# Designing an antibody Fv against ribonuclease P protein component 1

The target is ribonuclease P protein component 1, a subunit of the enzyme that trims precursor tRNA. Its site is a patch of β-strands with exposed hydrophobic side chains, bordered by acidic loops.

Target sequence: MTDTINMPWISRILHITNSSDPTLEGISGLILNETKKTILIESEGKDLLLAKNIIQFTLDDDDDDEIDGKLVSQRPEDRINKKYRRN

Starting heavy and light chains: VH: QVQLVQSGAEVKKPGASVKVSCKAFGYTFTNYHIHWVRQAPGQGLEWVGWIYAKNGNTRYAQKFQGRVTMTRDTSISTAYMELSRLRSDDTAVYYCARNLGRSGPIGLAYWGQGTMVTVSS VL: DIQMTQSPSSVSASVGDRVTIACQASQSVIIVLNWYQQRPGKAPQLLIYKTSTLHSGVPSRFSGSGSGTDFTLTINSLQPEDFATYYCQQSFRLPETFGGGTKLEIK

A model of the two together, with the target as the first chain:
């Protein structure tokens, strides 16, 4: 079973479920790029650069797999190979 | 089971307003968007806008901006669409619909039964 | 706004035939393209999302392909229940927009 945290995210659709910036909640967009600390999405015709540490989000139709951006502040290649704790 | 139940048909005169309701069942209402899509008789589908149930944020197609207001009442899991200054070319079936997943750009998997709004002079 | 152009606007076919419906976007929607079936007097039903992913319960005779601006819905071995109107929809940019529809009629 492949964990969403360990999958590539480019071309997945990100949905912000919670954020310390409440204007971001409910925003969705196509993931264009990822860095250690950021995710770039195209949302509503604009590029938004999101700090990972201020968002919780889901990808595509994986509604039950909410990701806490604070816990995934790694480069994509490191995140994909990292062993995450589930408790 | 996800279900969207809409209010009944409306007949209006030009210049009036209409408010259509969409009551949601079978899922956590605040986790999703509700979209509104209309279809004029014999015509195709036209996106009107969406509302995000958690915070009430909205997006409207430009042609409806200034005439449409989408709201919701989370205590009764109900979304509303109000269209003002009605014209005869607003005659259509108005659907509410929910995305398949929480991500807004993923397809509209659940649809209400539609509400016919007739605008006649 | 992204214009969605469907072709053909109608097609006549027999049970067992293979039908292909085209959808072209005026700007790239990458892969954020959905397909719907609508029977007369009914709400649309989602068939395919993200270009090629079948919605739960949709028969495997339906398939979708494409990317960027050019997309295709294919129905293999038509069944009597497939005679309906089909719409493509981009949900990549606002406003979300639908194609004009393709009416599939029994020959």
């Amino acid at each position: 079973m492949t964990d969403t945290i360990n999958m590539p995210w480019i071309s997945r659709i990100l949905h912000i479920t919670n954020s310390s910036d409440p204007t971001l909640e409910g925003i969705s967009g196509l993931i264009l790029n990822e860095t250690k600390k950021t995710i770039l999405i195209e949302s509503e015709g604009k590029d938004l650069l999101l700090a990972k540490n201020i968002i919780q989000f889901t990808l595509d139709d994986d509604d039950d797999d909410e990701i806490d951006g604070k816990l995934v502040s790694q480069r994509p290649e490191d995140r994909i190979n990292k062993k995450y704790r589930r408790n | 089971q996800v279900q969207l139940v809409q209010s009944g048909a409306e007949v209006k005169k030009p210049g009036a307003s209409v408010k259509v309701s969409c009551k949601a069942f079978g899922y956590t209402f605040t986790n999703y968007h509700i979209h509104w899509v209309r279809q004029a008789p014999g015509q195709g589908l036209e996106w009107v806008g969406w509302i995000y149930a958690k915070n009430g944020n909205t997006r409207y197609a430009q042609k409806f901006q200034g005439r449409v207001t989408m709201t919701r009442d989370t205590s009764i899991s109900t979304a509303y669409m109000e269209l003002s200054r009605l014209r005869s070319d607003d005659t259509a079936v108005y659907y509410c619909a929910r995305n398949l997943g929480r991500s807004g750009p993923i397809g509209l998997a659940y649809w209400g039964q539609g509400t016919m709004v007739t605008v006649s002079s | 706004d992204i214009q969605m152009t469907q072709s053909p606007s109608s097609v006549s076919a027999s049970v067992g035939d293979r039908v292909t419906i085209a959808c072209q976007a005026s700007q790239s929607v990458i892969i954020v393209l959905n397909w719907y079936q609508q029977r007369p007097g009914k709400a649309p039903q989602l068939l395919i999302y993200k270009t090629s992913t079948l919605h739960s319960g949709v028969p495997s005779r339906f398939s979708g392909s494409g990317s960027g601006t050019d997309f295709t819905l294919t129905i293999n071995s038509l069944q009597p229940e497939d005679f309906a109107t089909y719409y493509c929809q981009q949900s990549f940019r606002l406003p979300e927009t639908f194609g004009g529809g393709t009416k599939l009629e029994i020959k």

Numbering runs sequentially along each chain and follows no antibody convention. Nothing here is measured: structures and binding effects alike are computed predictions. Each variant is built on, and compared with, the working design, meaning the best so far.

## Heavy S103K

The predicted call on heavy S103K is far worse. In CDR-H3, Ser103 rests against target Asp60 and hydrogen-bonds to its backbone. The lysine variant cannot be placed reliably on the target. Lysine may simply be too long here, despite the nearby negative charge.

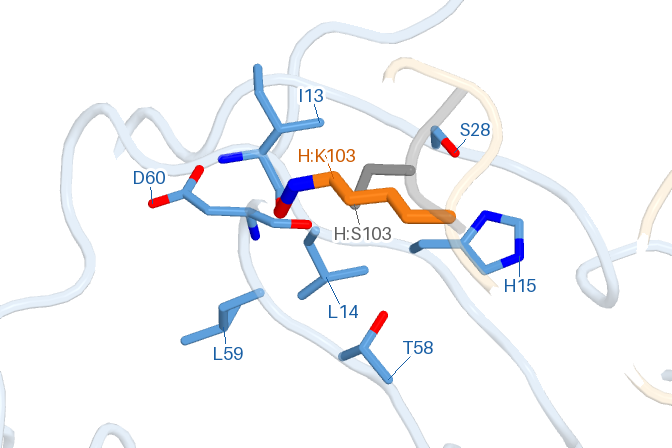
Heavy S103K, with the old side chain gray, the new one orange, and target residues including Ile13, His15 and Asp60 blue. The close-ups each come from a single predicted structure, whose polar contacts are dashed; the text follows the consensus of the predictions, so the two can differ.

## Heavy S103A

Predicted affinity improves with heavy S103A. Alanine gives up serine's contacts with target Asp60 and meets target Ile13 instead. Elsewhere, heavy Leu100 gains contact with target Asp61, light Val32 with target Leu30, and light Lys50 with the backbone of target Ser11. A small nonpolar residue may let the loops settle better. This variant becomes the working design.

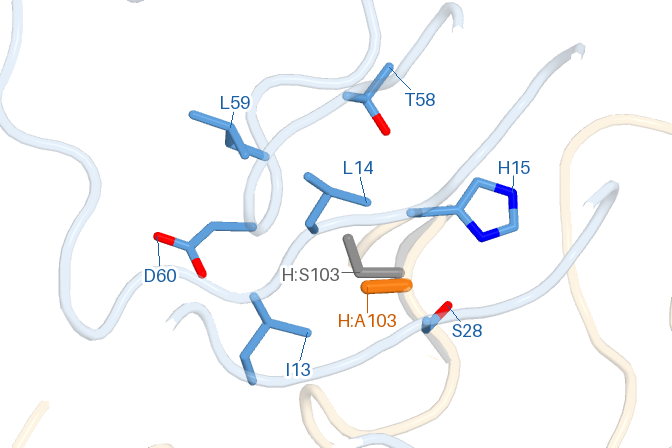
Heavy S103A near target Ile13, His15 and Asp60.

## Light Y49R

When light Y49R is introduced, the modelled complex is weaker. Framework Tyr49 only grazes target Asp61, whereas arginine forms a salt bridge with it. That pairing may not repay the cost of stripping water from the charges and ordering a flexible side chain. Tyrosine stays.

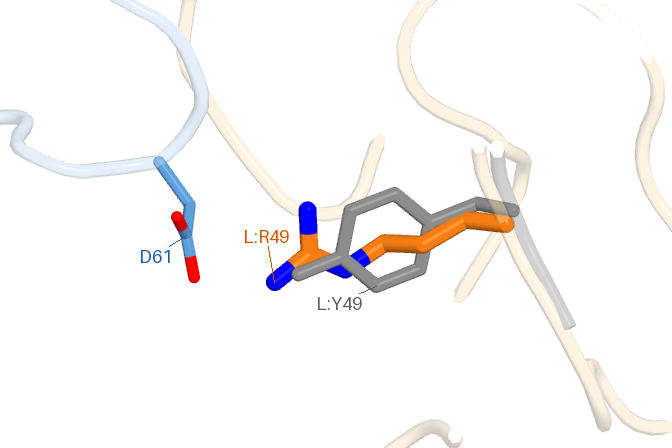
Light Y49R beside target Asp61.

## Heavy R59K

In the heavy R59K variant, predicted recognition is poorer than in the working design. Arg59, in CDR-H2, both lies against target Glu44 and forms a salt bridge with it. Lysine keeps only the bridge, which suggests that arginine's broad guanidinium group supplies useful surface as well as charge.

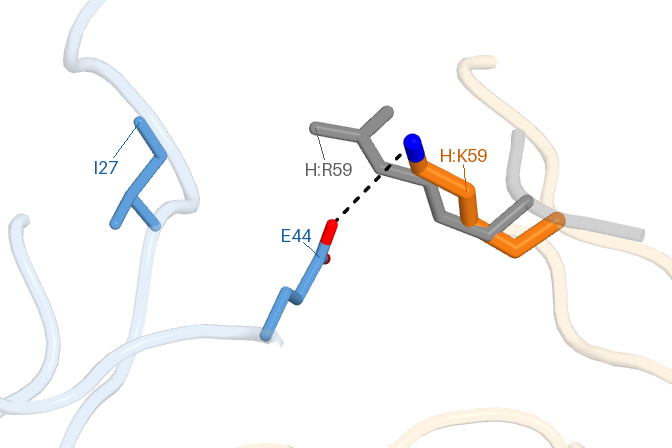
Heavy R59K with target Ile27 and Glu44.

## Heavy P105L

With heavy P105L in place, the target is predicted to be engaged about as well as before. Pro105, in CDR-H3, covers target Ile13 and Ser28. Leucine also reaches target Gly29, with no evident benefit, so proline stays.

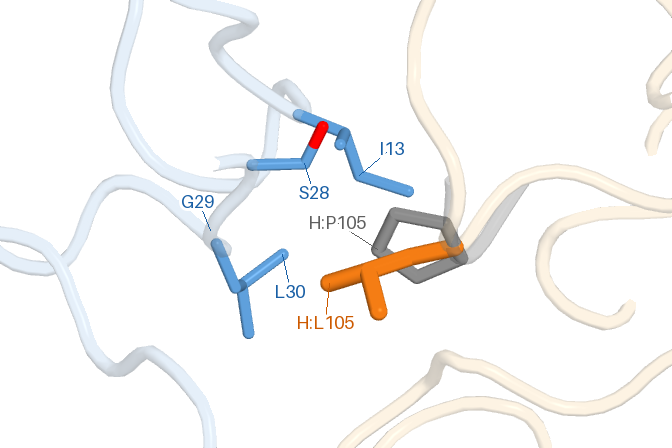
Heavy P105L with target Ile13, Ser28 and Gly29.

## Heavy H33Y and heavy R102G

For heavy H33Y with R102G, the computed call is far worse. His33, in CDR-H1, skims target His15, Gly26 and Ser28. Arg102, in CDR-H3, lies against target His15, Thr17 and Asp63, and its backbone hydrogen-bonds to the histidine and aspartate. The variant has no trustworthy bound structure. Tyrosine could crowd the interface and glycine could loosen the loop, but their effects are not separated here.

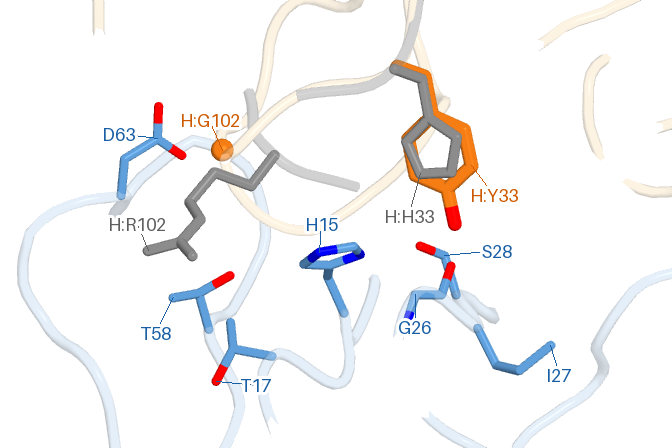
Heavy H33Y and R102G, overlaid on the earlier design's pose, with target His15, Thr17, Gly26 and Asp63.

## Heavy Y52L and light Y49R

Expected affinity declines with heavy Y52L plus light Y49R. Heavy Tyr52, in CDR-H2, hydrogen-bonds to target His15 and nestles against it, Glu25 and Gly26; leucine merely brushes the latter two. Light Arg49 again pairs with target Asp61. Losing the ring plausibly hurts, but Y49R is unfavorable alone and could explain the decline.

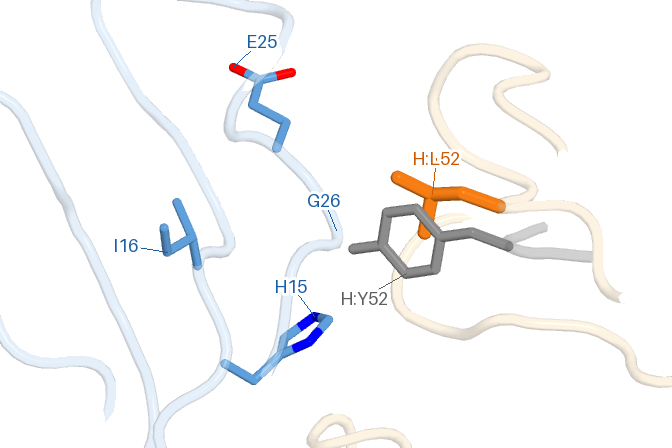
Heavy Y52L with target His15, Glu25 and Gly26.

## Light K50S

Once light K50S is introduced, the predicted complex is much weaker. Lys50, in CDR-L2, forms a salt bridge with target Asp60, leans on target Ile13 and hydrogen-bonds to the backbone of target Ser11. The serine variant's placement is uncertain, but a short, neutral side chain probably cannot fill these roles.

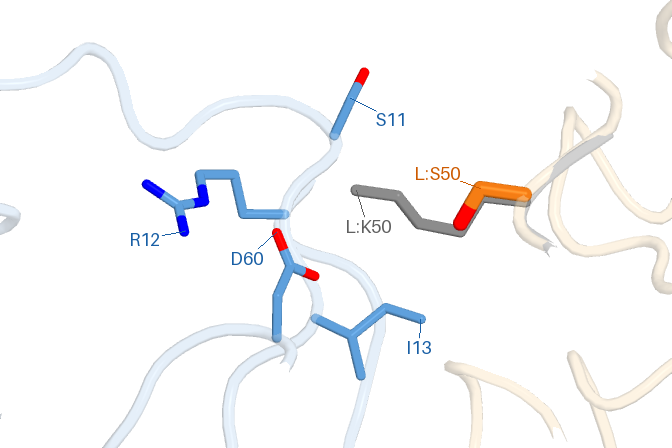
Light K50S, overlaid on the earlier design's pose, with target Ser11, Ile13 and Asp60.

## Heavy H33L

In the heavy H33L variant, computed recognition is far poorer. His33 makes only glancing contact with target His15, Gly26 and Ser28, and no dependable arrangement emerges with leucine. The contacts do not explain so large a loss.

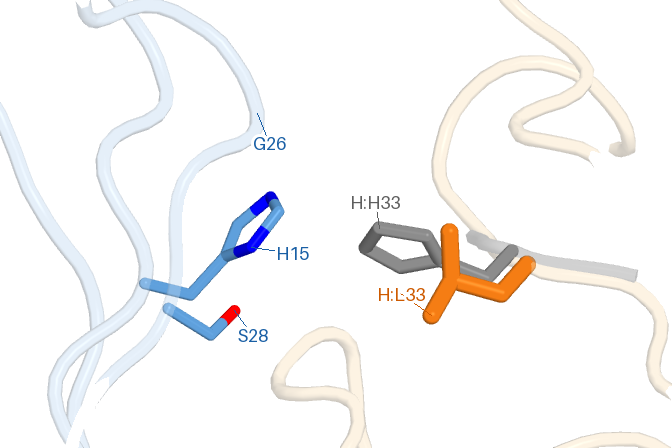
Heavy H33L near target His15, Gly26 and Ser28.

## Heavy R102K and light L94Y

With heavy R102K and light L94Y in place, modelled engagement is far worse than in the working design. Heavy Lys102 retains arginine's contacts with target His15 and Asp63 and adds a hydrogen bond to the Asp63 backbone, but loses target Thr17. Light Tyr94, in CDR-L3, meets target Glu44 as leucine does. These modest changes leave the large drop unexplained, and either swap could be responsible.

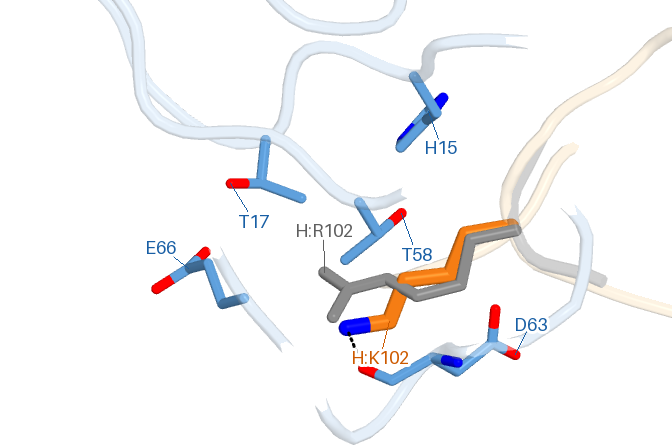
Heavy R102K with target His15, Thr17 and Asp63.

## Heavy P105A

The predicted call on heavy P105A is no real difference. Alanine keeps proline's contact with target Ile13 and loses that with Ser28. Proline, leucine and alanine all reach Ile13, which may be all this position needs. The working design keeps proline.

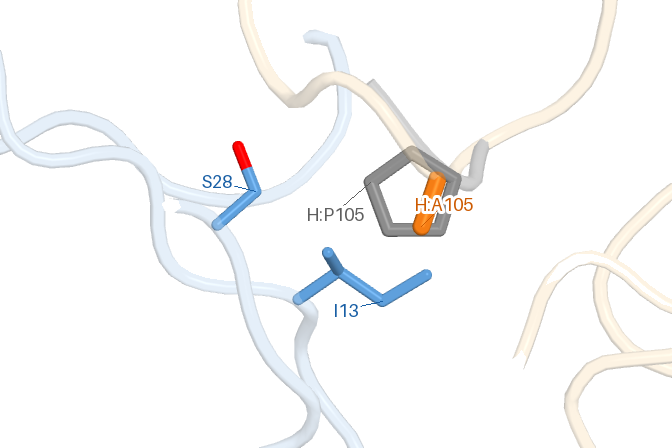
Heavy P105A beside target Ile13 and Ser28.

## Light F92L

Computed affinity rises above the working design's with light F92L. Both side chains at this CDR-L3 position sit against target Glu42, while light Ile31 gains contact with target Ser11. The smaller leucine may let the light chain seat better, though its own contacts show no clear reason. The swap is carried forward.

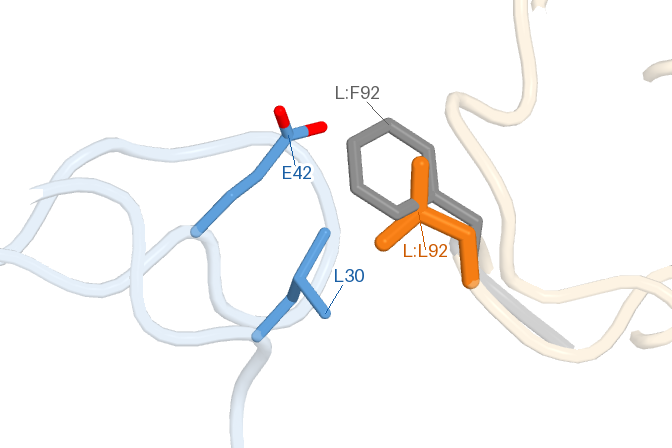
Light F92L with target Leu30 and Glu42.

## Heavy I106L and light I30K

When heavy I106L and light I30K are introduced, the predicted complex is tighter. In CDR-H3, heavy Leu106 keeps contact with target Asp60 and trades Asp61 for Ile13, a more natural hydrophobic partner. In CDR-L1, light Lys30 stays against target Leu30, reaches target Leu32 and adds a salt bridge to target Glu42.

Meanwhile, heavy Arg102 loses its backbone hydrogen bond to target His15 and gains a bond to the Asp63 backbone, and light Ile31 leaves target Ser11. Both swaps join the working design, with neither credited alone.

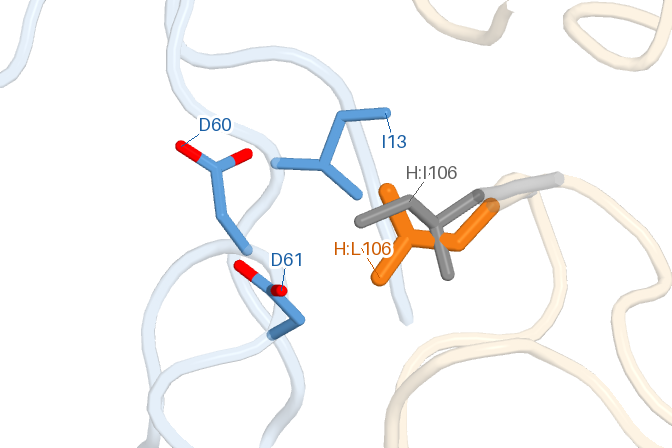
Heavy I106L with target Ile13, Asp60 and Asp61.

## Heavy G104S and light K30I

In the variant with heavy G104S and light K30I, expected recognition about equals the working design's. Heavy Ser104 preserves glycine's backbone hydrogen bond to target Ser28. Light Ile30 retains target Leu30 but loses Leu32 and the Glu42 salt bridge. That bridge may therefore be dispensable, unless the serine compensates. Neither swap is kept.

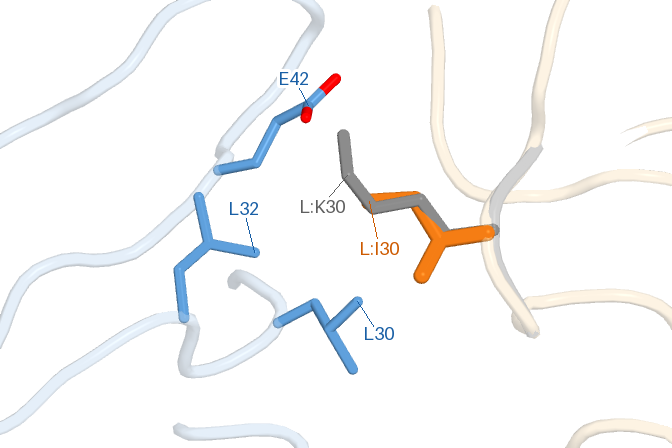
Light K30I with target Leu30, Leu32 and Glu42.

## Heavy L100V and heavy P105L

With heavy L100V and P105L in place, predicted engagement is essentially unchanged. In CDR-H3, Leu100 rests on target Asp61, whereas the shorter valine only skirts Asp61 and Asp63. Heavy Leu105 again adds target Gly29. Heavy Asn55 and Arg102 gain hydrogen bonds to target Glu25 and His15, respectively, and heavy Ala103 regains target Ile13. Gains and losses may cancel, and the working design stands.

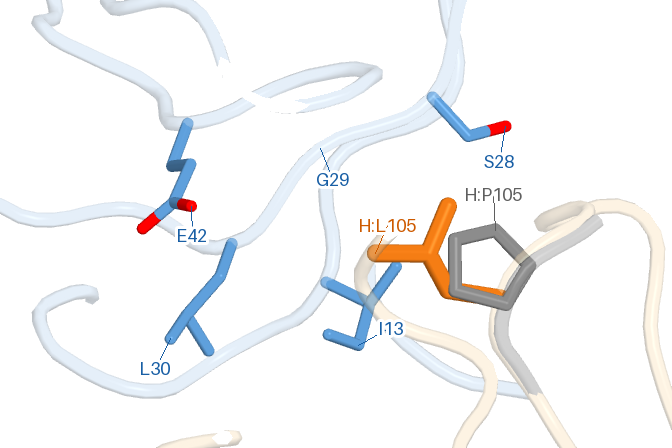
Heavy P105L among target Ile13, Ser28, Gly29 and Leu30.

## The resulting design

The best design carries heavy S103A and I106L with light I30K and F92L. It is predicted to bind far better than the start, and its interface is modelled with confidence.

Final sequences: VH: QVQLVQSGAEVKKPGASVKVSCKAFGYTFTNYHIHWVRQAPGQGLEWVGWIYAKNGNTRYAQKFQGRVTMTRDTSISTAYMELSRLRSDDTAVYYCARNLGRAGPLGLAYWGQGTMVTVSS VL: DIQMTQSPSSVSASVGDRVTIACQASQSVKIVLNWYQQRPGKAPQLLIYKTSTLHSGVPSRFSGSGSGTDFTLTINSLQPEDFATYYCQQSLRLPETFGGGTKLEIK

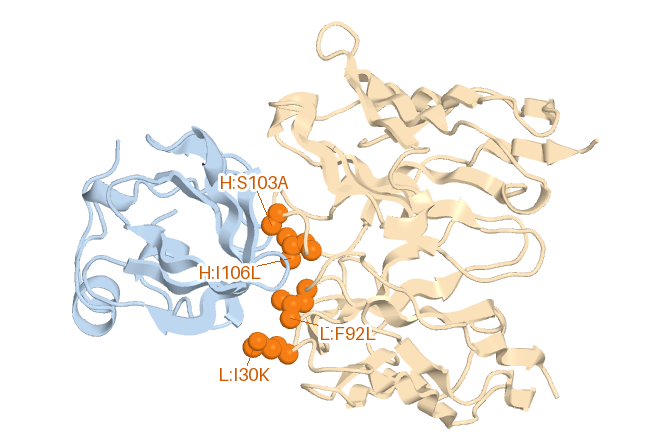
The final complex, with the target pale blue, the binder pale orange and side chains that differ from the start as orange spheres.

## What this target wants from a binder

Over the strands around target Ile13, His15 and Leu30, the predictions favor nonpolar contact. Heavy 103 does best with a small alanine, heavy 105 accepts proline, alanine or leucine, and leucine fits heavy 106. Heavy Tyr52 supplies a ring and a hydrogen bond at target His15. Beside target Glu42, light 92 prefers leucine to phenylalanine.

At the acidic rim, the predictions favor basic residues that also pack: light Lys50 at target Asp60 and heavy Arg59 at target Glu44. Light Lys30 and Arg93 pair with target Glu42, although their individual value is unestablished.

Added charge is not enough, and the predictions argue against arginine at light 49 and lysine at heavy 103. They also favor keeping heavy His33 despite its sparse contacts, and keeping heavy Arg102 and light Leu94, though these two are changed only alongside another swap.